User: The target is VapC, a bacterial ribonuclease. Its site mixes oily side chains with charged ones on helices and loops. How can a nanobody cover the oily parts while giving the charges suitable partners?

Target: MKDKVLVDTPVWIEFFRGGNDPVSASLKPLLVRNSAAVSGIVVTELYRGAKGERELRFLMKFLEAVDYIKTDEEVYNKAGSMGHNLSKQGIHIGAVDLIIAQTALEHRMSLYSLDRHFERIAEHYPLKLFQ

Starting nanobody: QVQLVEYGGGSVQAGGYLRLSCVASGSVSRYNMRGWYRQAPGKERELVASIDDVGVTVYADSVKGRFTISRDNAKNTVYLQMNSLKPEDTAVYYCAAYRLLTDDDDYWGQGTQVTVSS

The predicted pose of the binder on its target:
Amino acid sequence: MKDKVLVDTPVWIEFFRGGNDPVSASLKPLLVRNSAAVSGIVVTELYRGAKGERELRFLMKFLEAVDYIKTDEEVYNKAGSMGHNLSKQGIHIGAVDLIIAQTALEHRMSLYSLDRHFERIAEHYPLKLFQ
Amino acid sequence: QVQLVEYGGGSVQAGGYLRLSCVASGSVSRYNMRGWYRQAPGKERELVASIDDVGVTVYADSVKGRFTISRDNAKNTVYLQMNSLKPEDTAVYYCAAYRLLTDDDDYWGQGTQVTVSS
């Protein structure tokens, strides 16, 4: 089995905006190998951000081919516990980012994001960050 | 600036075929979306098909299975293969180039007439 990479919203946005930037160059090989994955919260953020029906239809068509990672009750519970534990150490992570990080942890996936908050999580949990 | 030039329009009998092409030139590097739209007299311009730079396609329901969009990135060219043409396909066909998730304006060709007679 090939390792999967859970891809966060900012990476998708930079990829869809077009072209030849370093983010697109790193994501395209993952798409070709069928190694990119998306979670439900990320899909929600992408569709909500679409500027019209043309964009929404394209995003929906594109993501049909991307592995969809379901988030179950255990992931939500663990994400909440992780957030509680991190806050005791002065680290305050929003719920969406906690759920994304915990989804990656639960499925033993690397997480590809541009948000440095995940580096803080990785200091305390075995979260793998895609370079 | 992006410029788009369409080729391949014309008149055919119902059941026939045509192939449209659209050549893009200018500052095209971030304009990764290509599309074909059409406008019949008295109707709004509508999407026919779109394609991104990695080959993901969207089709209007009315053309699925009959039309195929493709692109050659080395030539900055997008194609529309139109098979099993119907009189209802009669329209001016426009090529578009655009970006997703930005405020940038779309670029449009001048259009090419496709006429399908019964």

Model: Each trial probes that by comparing a variant with the template, the best design so far. All structures and binding effects here are computed estimates that only experiments could confirm. Numbering is sequential along each chain, with no antibody scheme.

User: Binder S29 in CDR1 grazes target G19 and N20, while L100 in CDR3 rests against target F16, E55 and F58. Assume S29→L and L100→R are introduced. Is binding predicted to drop?

Model: Yes, steeply, so the template stays. No reliable bound arrangement emerges. A charge may sit badly beside two target phenylalanines, but this trial cannot separate the changes.

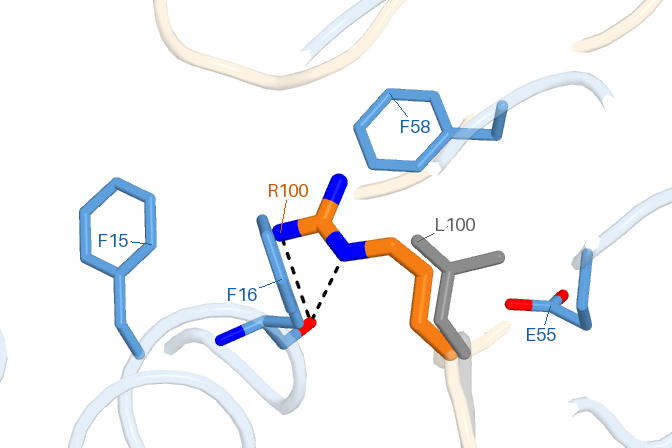
L100→R is shown with the old side chain gray, the new one orange, and target F15, F16, E55 and F58 blue. Dashes in these pictures mark polar contacts in a single prediction; the description keeps to bonds found in a majority of the models.

User: Binder T57 in CDR2 just brushes target K61. Does pairing T57→L with L100→V, at that same aromatic patch, lose affinity?

Model: Yes, much of the predicted affinity is lost, and the binder has no dependable placement. Valine may be too short for the patch, though the change at 57 could contribute. Neither is kept.

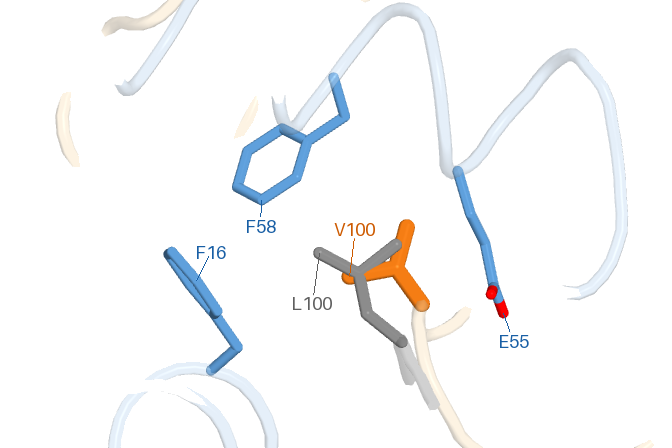
L100→V is shown beside target F16, E55 and F58.

User: Binder L101 in CDR3 touches target I13 and F16, with backbone hydrogen bonds to R17 and E55. Is the L101→F version a better binder than the template?

Model: Yes, it is predicted to bind better, and it becomes the template. F101 keeps those contacts and adds packing against target E55 and L59. The larger ring probably fills a hydrophobic pocket more fully.

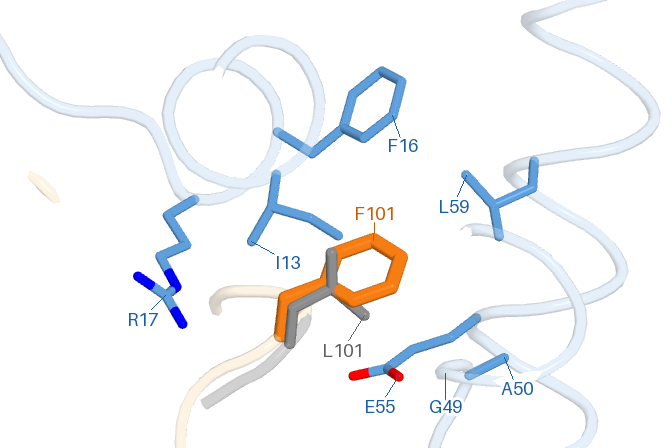
L101→F is shown among target I13, F16, R17, E55 and L59.

User: Binder L100 now lies against target R54, E55 and F58. Would L100→F be a gain or a loss?

Model: A predicted gain, and it is carried forward. F100 contacts target E55 and F58. It acquires no new partner, so the benefit may come from a better fit between aromatic rings.

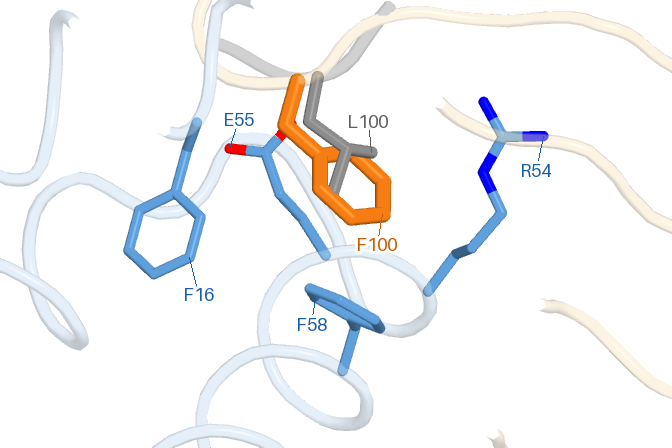
L100→F is shown with target F16, R54, E55 and F58.

User: Binder D52 in CDR2 touches target F58, and F101 sits among target I13, F16, G49 and L59. Is D52→E with F101→A something I'd regret ordering?

Model: Probably, since predicted binding gets far worse. No convincing complex forms, and the template stands. Alanine would leave the pocket mostly empty, a plausible cause, although the glutamate's share is unknown.

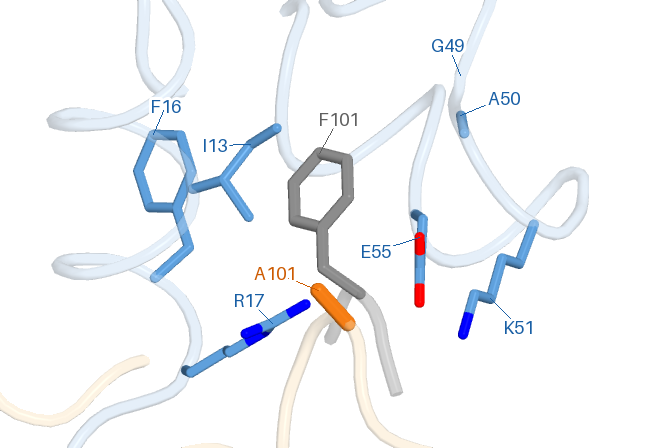
F101→A is shown among target I13, F16, R17, G49 and E55.

User: Binder N32 in CDR1 touches target G18, and D52 still meets target F58. Tag N32→P with D52→N as better, worse or tie.

Model: Better, by a large predicted margin, so both enter the template. P32 contacts target R17 and G18, while N52 stays against F58. Binder Y59 gains a backbone hydrogen bond to target R57, and F101 reaches target L46. Proline may steady the loop, and asparagine may avoid burying a charge against a ring, but neither can be credited alone.

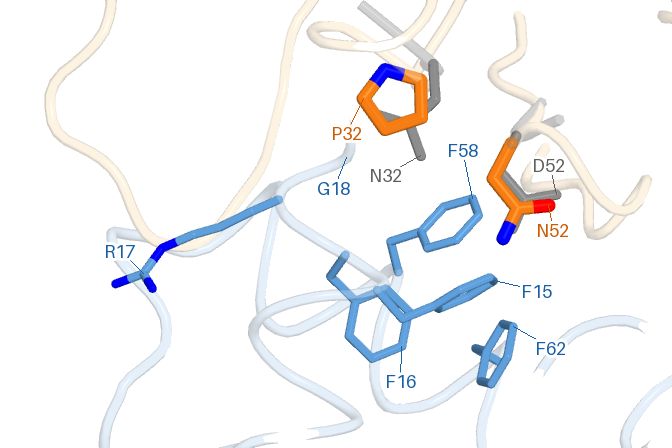
N32→P and D52→N are shown with target residues including R17, G18 and F58.

User: Binder R99 in CDR3 leans on target R17 and hydrogen-bonds to its backbone. Assuming R99→S, is binding predicted to drop?

Model: No, it is predicted to stay about level, and the template keeps R99. Serine also bonds to that backbone, suggesting that arginine's length and charge add little.

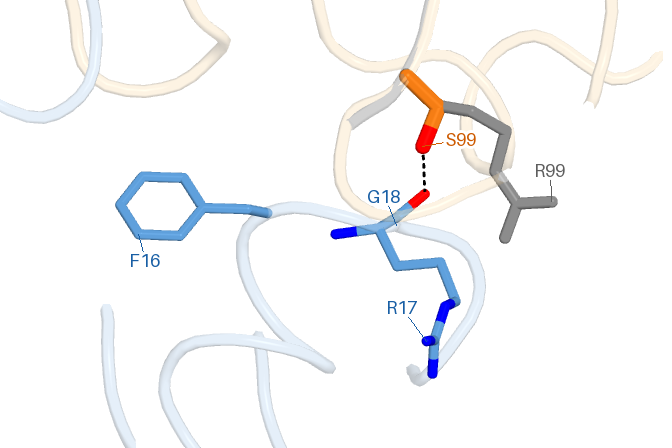
R99→S is shown beside target F16, R17 and G18.

User: Binder D103 in CDR3 forms a salt bridge with target K51. Does D103→Y lose affinity?

Model: No, predicted affinity is roughly preserved, and D103 stays. Tyrosine lies against the lysine, perhaps making up for the lost charge pair.

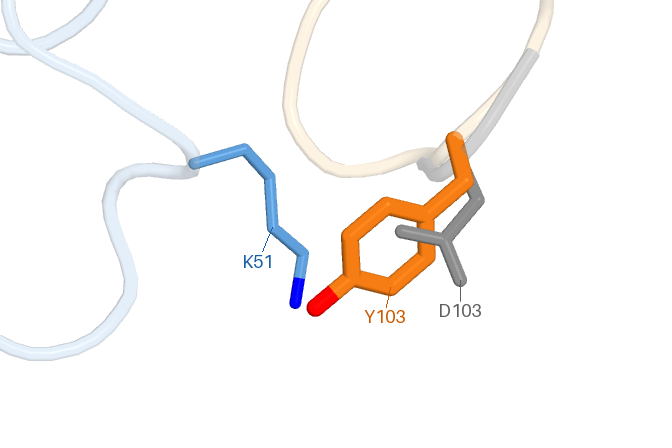
D103→Y is shown next to target K51.

User: Binder P32 touches target R17 and G18, while V58 in CDR2 touches target R57, F58 and K61. Is the version with P32→I and V58→Y a better binder?

Model: No, it is predicted to be much poorer and is set aside. I32 contacts target F16 instead. Y58 touches target R57 and F58 and hydrogen-bonds to R57, but binder Y59 loses its backbone bond there. Either replacement might disturb how its loop sits.

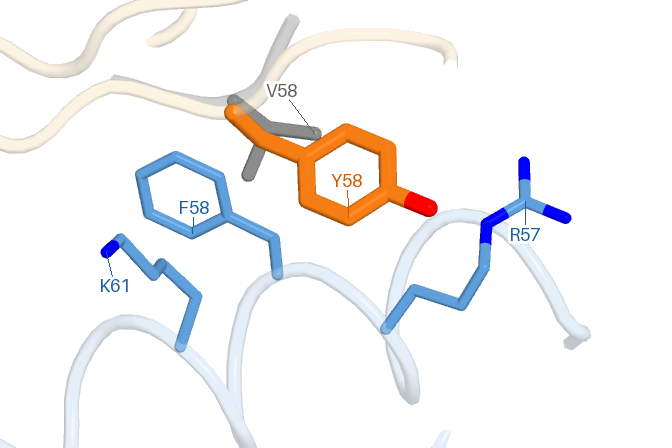
V58→Y is shown with target R57, F58 and K61.

User: Binder D106 in CDR3 makes a salt bridge with target R54. Would D106→S be a gain or a loss?

Model: A large predicted loss, so D106 remains. Serine hydrogen-bonds to R54, but the binder shifts. Despite some new contacts elsewhere, its framework Y37 loses a hydrogen bond to R54, and P32 leaves target R17 and G18. The charge pair seems to anchor the orientation.

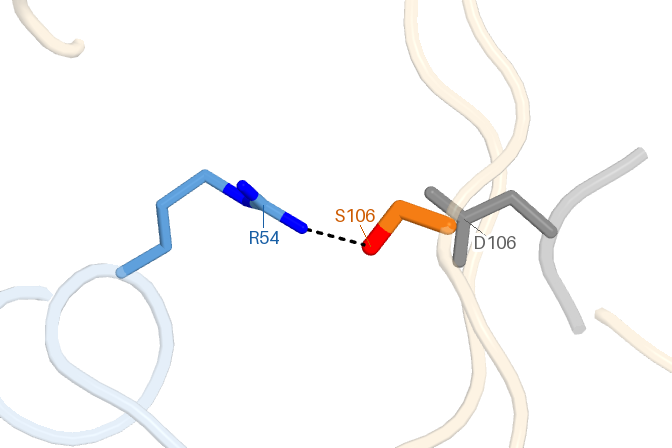
D106→S is shown next to target R54.

User: Binder Y98 in CDR3 rests against that same R54. Would I regret ordering Y98→R?

Model: Probably, as binding is expected to weaken greatly. Y98 stays. The new arginine only skims target R54 and E55, and binder D53 loses its salt bridge to target K28. A ring likely suits the target arginine better than another positive charge does.

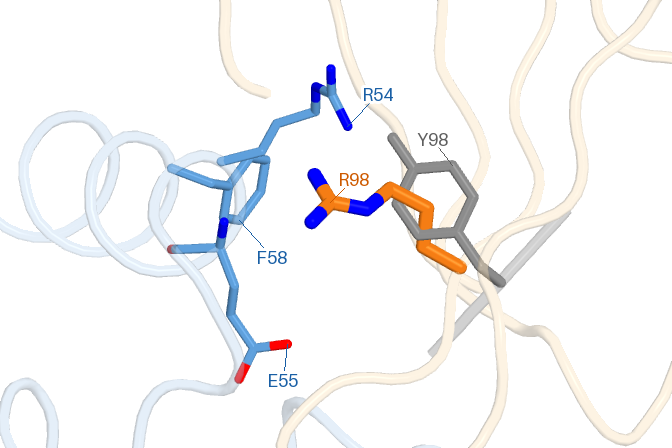
Y98→R is shown with target R54, E55 and F58.

User: Binder F101 now nestles among target I13, F16, L46, G49 and L59. Is F101→D better, worse or a tie?

Model: Far worse in the prediction, with no trustworthy bound structure, so it is dropped. Stripping water from a carboxylate to place it in an oily pocket is probably too costly.

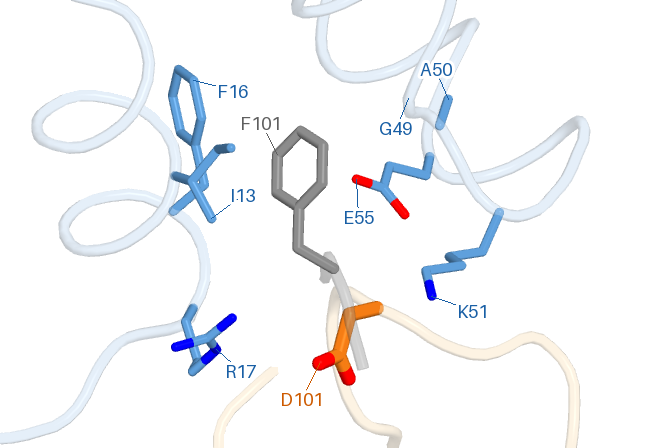
F101→D is shown among target I13, F16, R17, G49 and E55.

User: Assume F101→L puts the original leucine back in that pocket. Is binding predicted to drop?

Model: Yes, sharply, and the template keeps F101. Leucine retains the backbone bonds and touches target I13 and F16, but misses L46, G49 and L59. Being hydrophobic appears insufficient without the ring's reach.

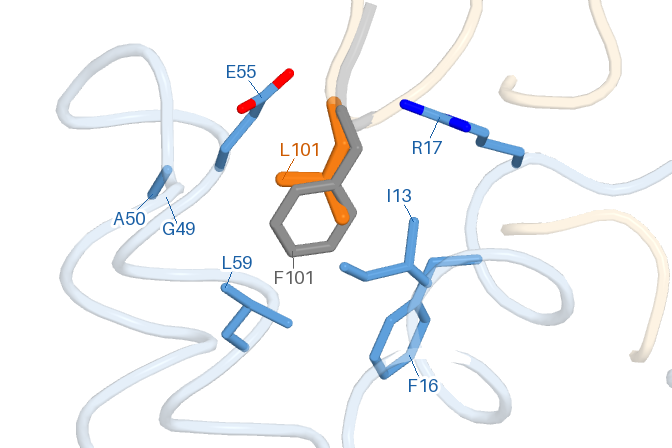
F101→L is shown among target I13, F16, G49, E55 and L59.

User: Binder F100 contacts target F16, E55 and F58, and D106 pairs with target R54. Does F100→I with D106→E lose affinity?

Model: Yes, modelled affinity falls a long way, and neither is adopted. Both new residues keep the same partners, though binder P32 loses target R17 and V54 loses target F15. These contacts don't readily explain so large a fall or show which change causes it.

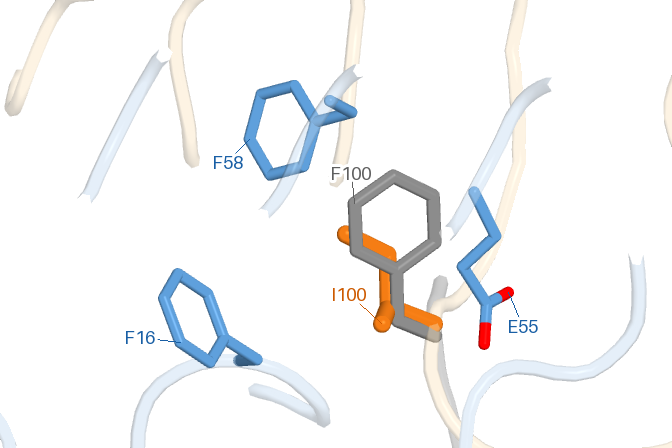
F100→I is shown beside target F16, E55 and F58.

User: Binder D53 in CDR2 has that salt bridge to target K28. Does D53→F make a better binder than the template?

Model: No, a much poorer one by prediction, so D53 stays. The ring lies against target G19 and N20 instead, and binder P32 and R99 lose their packing against target R17. The new contacts apparently cannot replace the charge pair.

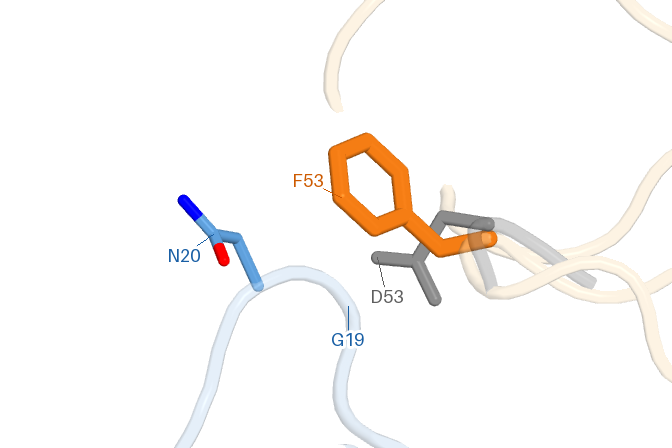
D53→F is shown near target G19 and N20, with the old binder laid onto the new pose.

User: Binder S29 now shares a backbone-to-backbone hydrogen bond with target G19. Would S29→L alone be a gain or a loss?

Model: Neither, as predicted binding is about the same, and S29 stays. Leucine makes no lasting target contact, while binder F100 gains a backbone bond to target F16. This points to L100→R as the likelier problem in the first trial, though the template differs.

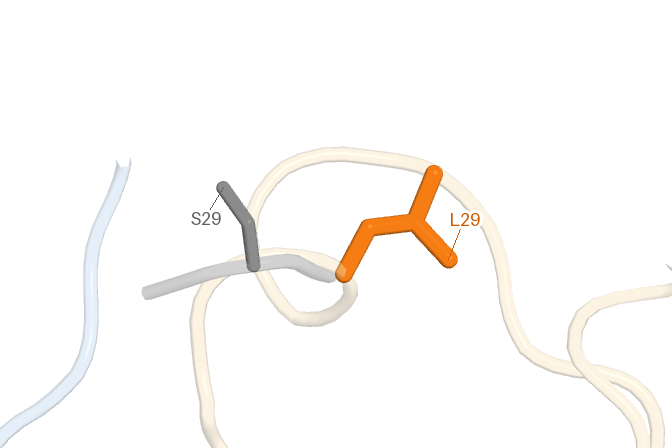
S29→L is shown with the old binder laid onto the new pose and no target residue close enough to draw.

User: Which design is best overall?

Model: The one carrying N32→P, D52→N, L100→F and L101→F. It is predicted to bind far better than the start, with a confidently modelled interface.

Final nanobody: QVQLVEYGGGSVQAGGYLRLSCVASGSVSRYPMRGWYRQAPGKERELVASINDVGVTVYADSVKGRFTISRDNAKNTVYLQMNSLKPEDTAVYYCAAYRFFTDDDDYWGQGTQVTVSS

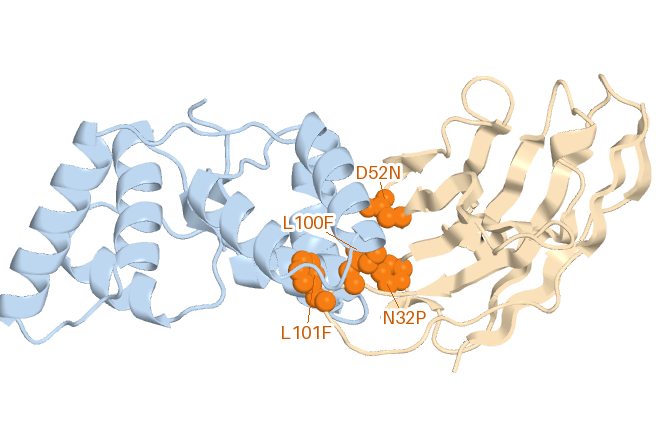
The whole final complex shows the target pale blue, the binder pale orange, and side chains that differ from the start as orange spheres.

User: So what does this target want from a binder?

Model: The predictions favor an aromatic core flanked by charge pairs. Binder F101 fills the pocket of target I13, F16, L46, G49 and L59, while F100 covers target F16 and F58. Around them, aspartates at binder 53 and 106 pair with target K28 and R54, and binder Y98 offers R54 a ring. Proline at binder 32 and neutral asparagine at 52 are favored as a pair. Binder positions 29, 99 and 103 each tolerate the replacement tried.

The predictions argue against shrinking or charging binder 101, removing the acids at 53 or 106, and putting a positive charge at 98. Arginine, valine and isoleucine at 100 also look unfavorable, as do isoleucine at 32, tyrosine at 58 and glutamate at 106, though that evidence comes only from paired changes.